User: How can a small protein cover exposed hydrophobic side chains on helices while also satisfying the backbone hydrogen bonds of a neighbouring strand? That is the problem at this site on an ArpU family phage transcriptional regulator.

Target sequence: MERSWCAAIEEGLAYYRKNDPLRADLFELRYVQHRTEDDVIDQLHIGRTTYQKAHQDLLSTIAVYAAERGVFYRETES

Starting minibinder, 86 residues: MVLRIYLEIDGTPYEHTVDANTKEEGVEQLKEILRELGFPEAVPELQDIADGFEEPNDDKAIDKLLQILVGLIAISVALRRMRASQ

Backbone model:
Amino acid sequence: MERSWCAAIEEGLAYYRKNDPLRADLFELRYVQHRTEDDVIDQLHIGRTTYQKAHQDLLSTIAVYAAERGVFYRETES
Amino acid sequence: MVLRIYLEIDGTPYEHTVDANTKEEGVEQLKEILRELGFPEAVPELQDIADGFEEPNDDKAIDKLLQILVGLIAISVALRRMRASQ
């Protein structure tokens, strides 16, 4: 159980390292090195809009892998 | 919409529910969850992500934003666990 959300992070990162290293670099700078948004934009040489979309996509992908491991789920009926 | 979150941190289960009809309601509830999980440092980040999300307040946009923000919670928990096992 406790390993499932670590696995979700690792799967998301493995996907991006293979398919889009920019997003893997974004994760490293932002969350591992604790760099500010502006520092990441400057270091990766991207625009703010590109950063925001890449960031949202990274988080969305991690959430999908986390949901596949039961870390969260939606109730579709109220 | 209702989103249920199940997390296990160091063998301790946490269960939280978000019940929101607007982005603002969902954001505030997720902030409280971060505080309760012990990640107050992630609260400003969660707000910044929400501020950059410029979709209208419909069910699909709220769902998309909450999924993005749950990704931040997942990252926060995973990083704490990785550091704790060093």
């Amino acid at each position: 159980m406790e390993r499932s959300w670590c696995a979700a992070i690792e799967e998301g990162l493995a996907y991006y390292r293979k398919n889009d290293p920019l997003r893997a670099d974004l994760f490293e700078l932002r969350y591992v090195q604790h760099r500010t948004e502006d520092d990441v934009i400057d270091q990766l040489h991207i625009g703010r809009t590109t950063y925001q979309k890449a960031h949202q996509d990274l988080l969305s992908t991690i959430a999908v892998y986390a949901a596949e491991r039961g870390v969260f789920y939606r109730e579709t009926e109220s | 919409m209702v989103l249920r979150i199940y997390l296990e941190i160091d063998g301790t289960p946490y269960e939280h529910t978000v019940d929101a009809n607007t982005k603002e309601e969902g954001v505030e509830q997720l902030k409280e969850i971060l505080r309760e999980l012990g990640f107050p440092e992630a609260v400003p980040e969660l707000q910044d992500i929400a501020d950059g999300f410029e979709e209208p307040n419909d069910d699909k946009a709220i769902d998309k934003l909450l999924q993005i923000l749950v990704g931040l919670i997942a990252i926060s928990v995973a990083l704490r666990r990785m550091r704790a096992s060093q």

Expert: The binder pairs its first strand with the target's strand and lays its third helix against the helical surface, with salt bridges nearby. All structures and outcomes here are computed predictions, untested by experiment. Each candidate is compared with the best so far, the working design.

User: Binder G71, in helix 3, only grazes target L59, I62 and A63. Is G71->L a good idea or a bad idea for binding?

Expert: A bad idea; predicted binding drops sharply. No reliable bound arrangement emerges, which suggests that leucine has too little room between the helices.

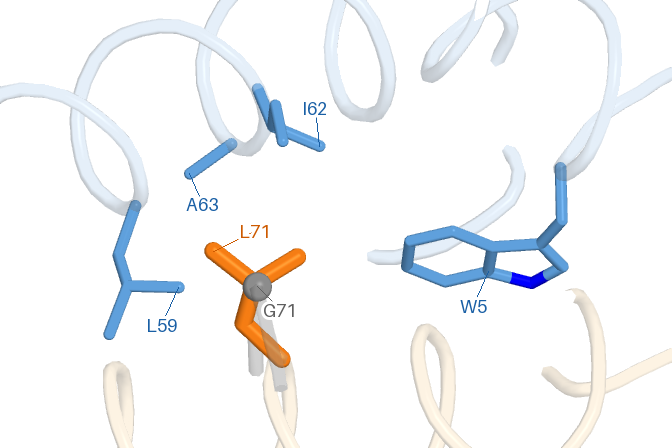
G71->L near target W5, L59, I62 and A63, with the old residue gray, the new one orange and target residues blue. Dashes in these pictures mark polar contacts in a single prediction; a bond that most other predictions lack is treated as absent in the text.

User: Binder F53 sits in a loop, brushing target Q56. Would F53->L disrupt binding?

Expert: No, it greatly enhances predicted binding and enters the working design. Leucine still only brushes Q56, so local contacts don't explain the gain. Elsewhere, binder V2 now pairs with target E77, and binder L3 leaves target F72 and R74 for T76. A shifted strand pairing may contribute.

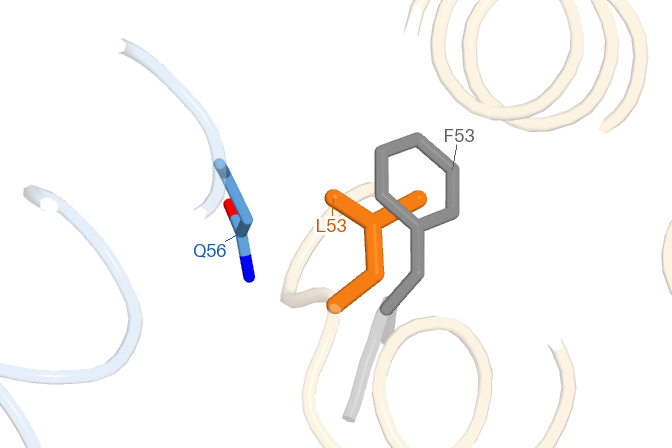
F53->L beside target Q56.

User: Binder V2, in strand 1, rests against target E77 and shares a backbone hydrogen bond with it. How would V2->R change the interaction?

Expert: It is predicted to change little, so valine stays. Arginine keeps both contacts and adds a salt bridge to E77, perhaps too exposed to water to be worth much.

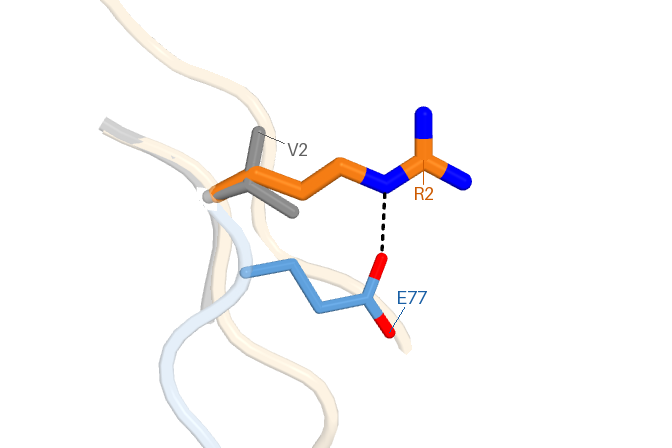
V2->R beside target E77.

User: Binder L72, in helix 3, lies against target L59. Good or bad for binding: L72->F?

Expert: Very bad, by prediction. Phenylalanine touches target Y31 as well as L59, but binder V2 slips back to target E75 and binder L3 to target F72. The bulkier ring may disturb how helix and strand sit together. Leucine stays.

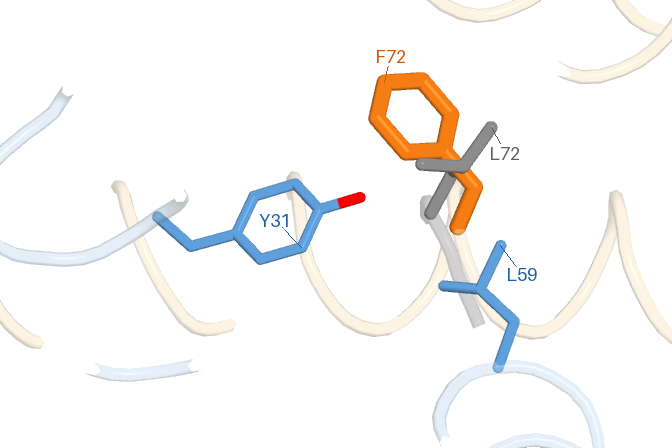
L72->F with target Y31 and L59.

User: Binder A78, in helix 3, scarcely reaches target C6 and I9. I wonder how A78->M affects recognition.

Expert: Predicted recognition improves, and this becomes the working design. Methionine nestles against target I9 and F27. Its long, flexible side chain probably covers hydrophobic surface beyond alanine's reach, outweighing the contacts lost by binder I75 and R81.

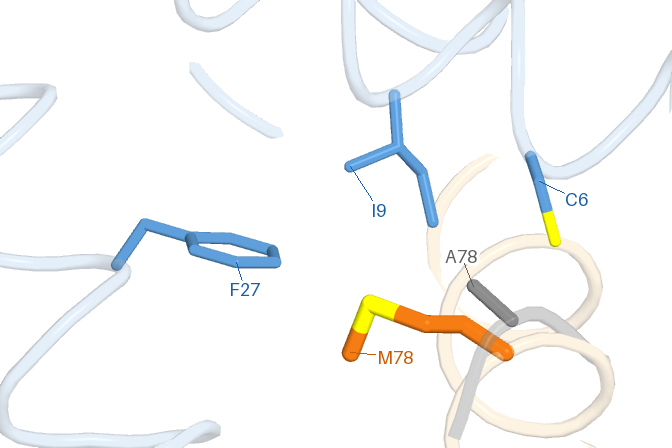
A78->M with target C6, I9 and F27.

User: Binder L66, in helix 3, contacts target F72 and R74. Does L66->I confer improved recognition?

Expert: No; modelled recognition is about the same, and the working design stands. Isoleucine keeps the F72 contact and loses R74, suggesting that either hydrophobic shape serves.

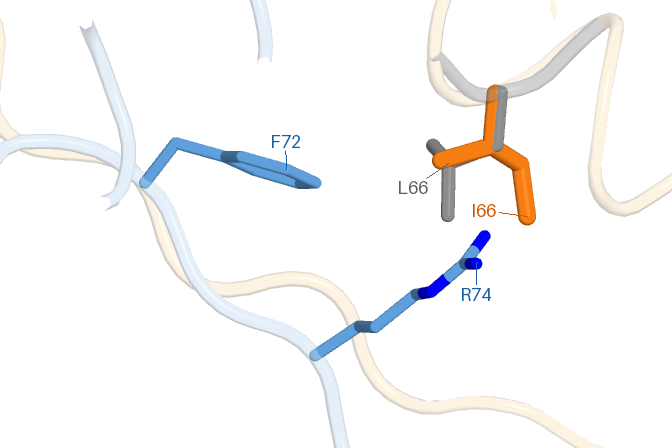
L66->I with target F72 and R74.

User: Back at binder G71, which skims target L59, I62 and A63, is G71->D a good idea or a bad one?

Expert: A bad one; computed binding falls steeply. Aspartate touches target A63, F72 and R74 and forms a salt bridge with R74, but the binder shifts, and its I5 and I9 lose target F72 and W5, respectively. Making room for the side chain probably costs more than the charge pair returns.

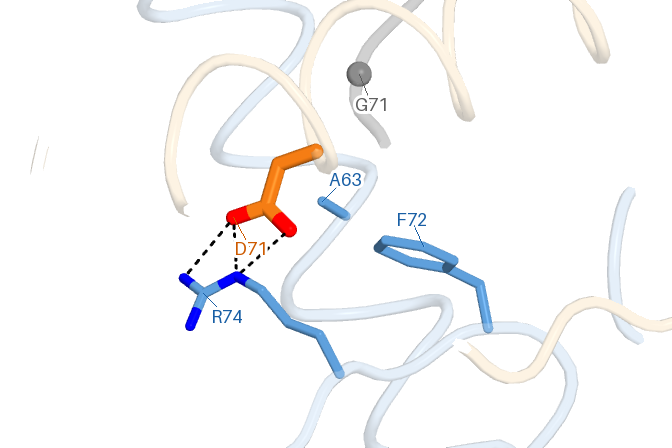
G71->D with target A63, F72 and R74, the old binder overlaid on the new pose.

User: In helix 3, binder K64 forms a salt bridge with target D57 and a hydrogen bond with S60. Binder L66 contacts target F72 and R74, and binder R81 grazes target E2. Would K64->Q, L66->D and R81->I together disrupt binding?

Expert: Yes, predicted binding weakens, so none is kept. Glutamine finds no lasting partner, aspartate trades packing for a salt bridge with target R74, and isoleucine rests on target E2. Losing the lysine's bonds or the hydrophobic cover on F72 could be responsible, but this candidate cannot separate the three substitutions.

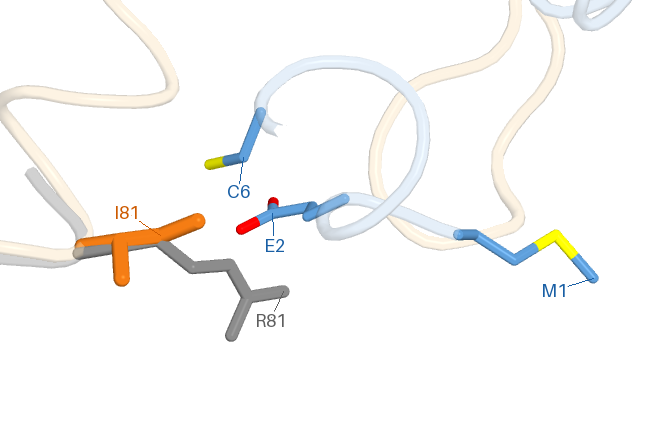
R81->I with target M1, E2 and C6.

User: Binder V2 pairs with target E77. Binder E8, also in strand 1, hydrogen-bonds through its backbone to target W5 and V71, and binder A74, in helix 3, touches target W5 and I9. How would V2->Q, E8->W and A74->L change the interaction?

Expert: They are expected to weaken it and are set aside. Glutamine preserves the E77 contacts, tryptophan lies on V71 but loses the W5 bond, and leucine additionally reaches target I62. Binder L7 also loses target W5. Crowding around that ring is plausible, though no single substitution can be blamed.

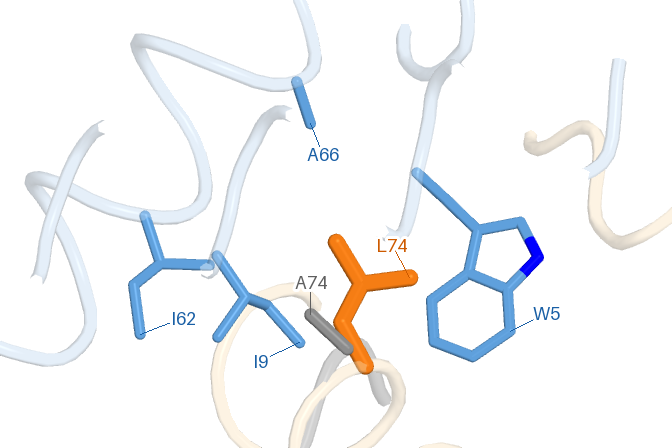
A74->L with target W5, I9, I62 and A66.

User: Binder I5, in strand 1, leans on target F72. Good or bad for binding: I5->M?

Expert: Neither, by prediction, so isoleucine stays. Methionine meets the same ring and apparently offers comparable hydrophobic contact.

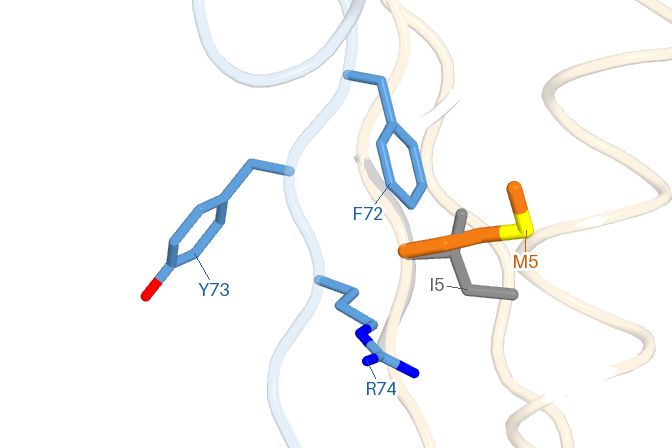
I5->M with target F72, Y73 and R74.

User: Binder V2 pairs with target E77, its strand neighbour L3 touches target T76, and binder L66 contacts target F72 and R74. What do V2->R, L3->T and L66->I together do to recognition?

Expert: Predicted recognition improves, and all three join the working design. Arginine and isoleucine retain those contacts, while threonine hydrogen-bonds to T76 and rests against R74. The backbones of binder G52 and D63 also gain hydrogen bonds to target Q56 and R74, respectively. Since the other two substitutions change little individually, threonine is a plausible contributor, but it is never tried alone and the combination may matter.

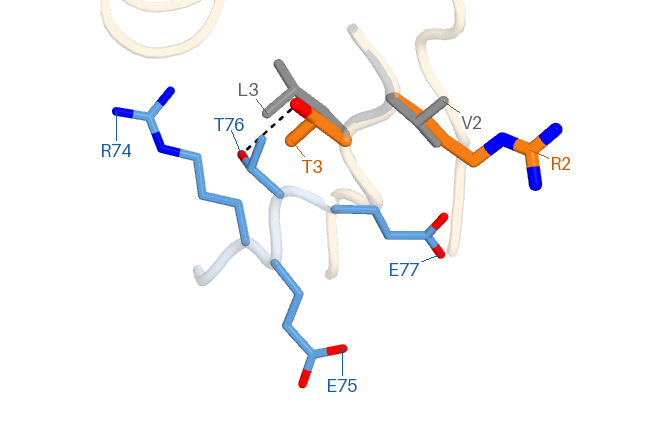
V2->R and L3->T with target R74, E75, T76 and E77.

User: Binder I75, in helix 3, sits against target F27 and Y31. Does I75->F improve recognition?

Expert: No, modelled recognition worsens greatly, so isoleucine remains. Phenylalanine keeps Y31 but loses F27. A flat, rigid ring probably fits poorly where a compact, branched side chain touches both aromatics.

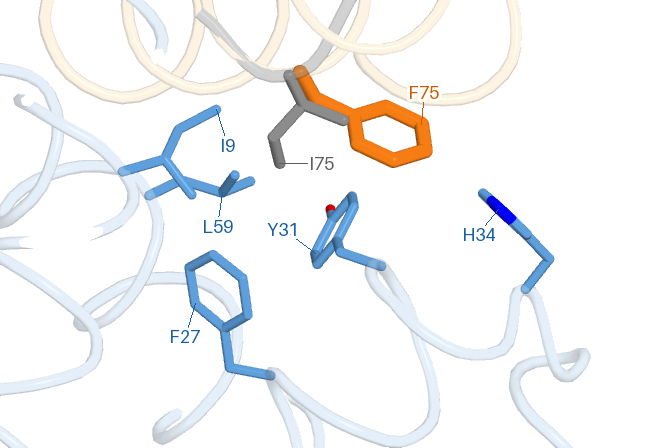
I75->F with target I9, F27, Y31, H34 and L59.

User: Binder E8 makes backbone hydrogen bonds to target W5 and V71. E8->G: good idea or bad idea?

Expert: Neither, really. Predicted binding holds steady, and glutamate stays. Glycine preserves both bonds, suggesting that the backbone does the work here.

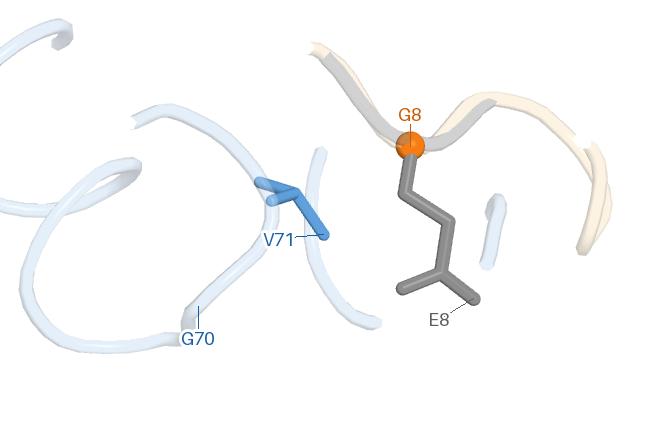
E8->G with target G70 and V71.

User: Binder I5 still rests on target F72. Would I5->V disrupt binding?

Expert: No, computed binding looks undisturbed, and the working design is unchanged. Valine also reaches F72, so this position seems to accept hydrophobic side chains of several sizes.

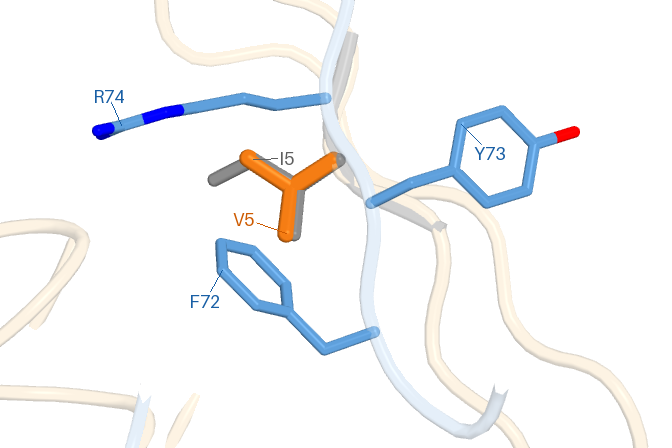
I5->V with target F72, Y73 and R74.

User: Binder I5 contacts target F72, binder L53 brushes target Q56, and binder A74 touches target W5 and I9. How would I5->M, L53->Q and A74->G change the interaction?

Expert: They are predicted to weaken it and are not carried forward. Methionine only skims target F72, Y73 and R74, glutamine has no persistent contact, and glycine hardly reaches W5 and I9. Thinner packing or glycine's helix-loosening tendency may contribute, but the effects are entangled.

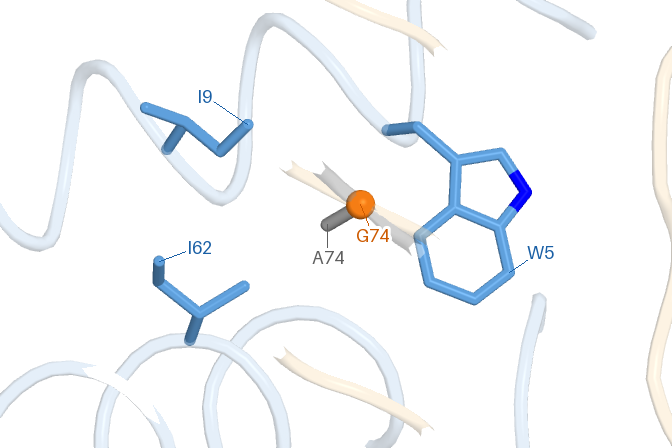
A74->G with target W5, I9 and I62.

User: Binder G71 remains in light contact with target L59, I62 and A63. Good or bad for binding: G71->E?

Expert: Bad, with a large predicted loss and no dependable placement on the target. Leucine, aspartate and glutamate all fare poorly here, which points to lack of space more than to charge.

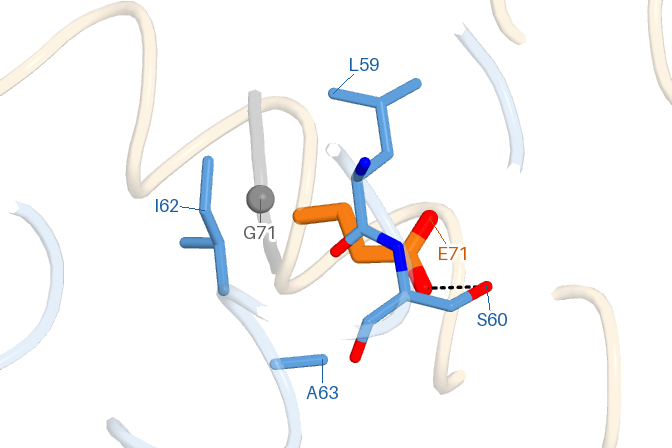
G71->E with target L59, S60, I62 and A63.

User: Which candidate is best overall, and what does this target want from a binder?

Expert: The best carries V2->R, L3->T, F53->L, L66->I and A78->M. Its predicted binding is far better than the starting design's, and its interface is confidently modelled.

Its sequence: MRTRIYLEIDGTPYEHTVDANTKEEGVEQLKEILRELGFPEAVPELQDIADGLEEPNDDKAIDKLIQILVGLIAISVMLRRMRASQ

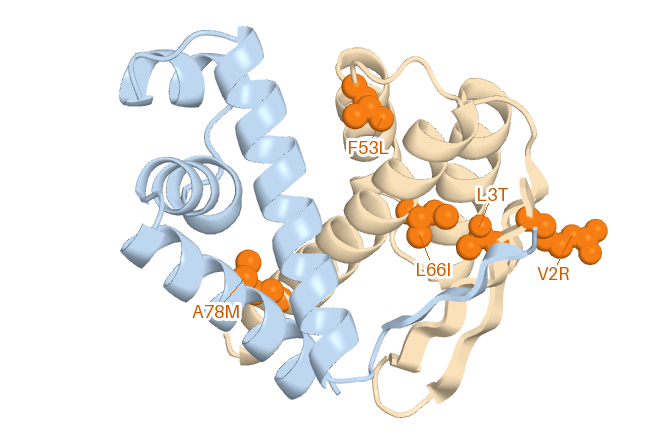
The whole final complex, with the target pale blue, the binder pale orange and side chains that differ from the start as orange spheres.

The predictions favor a closely fitted hydrophobic helix. On the binder, that means glycine at 71, compact isoleucine at 75 against target F27 and Y31, methionine at 78 reaching target I9 and F27, and leucine at 72 against target L59. Leucine or isoleucine suits binder position 66. Alanine is the safer choice at 74, although its alternatives appear only in combinations.

They also favor a strand paired along target V71 to E77. Binder position 5 accepts several hydrophobic side chains against target F72, position 8 seems to rely on its backbone, and threonine at 3 fits alongside R2 and I66. In the binder's loop, leucine is preferred to phenylalanine at 53, for unclear reasons. Binder E45, D63 and K64 supply salt bridges to target R30, R74 and D57, respectively, though their individual worth is untested.

The predictions argue against adding a side chain at binder position 71, placing phenylalanine at 72 or 75, or counting on a new salt bridge to make up for lost packing.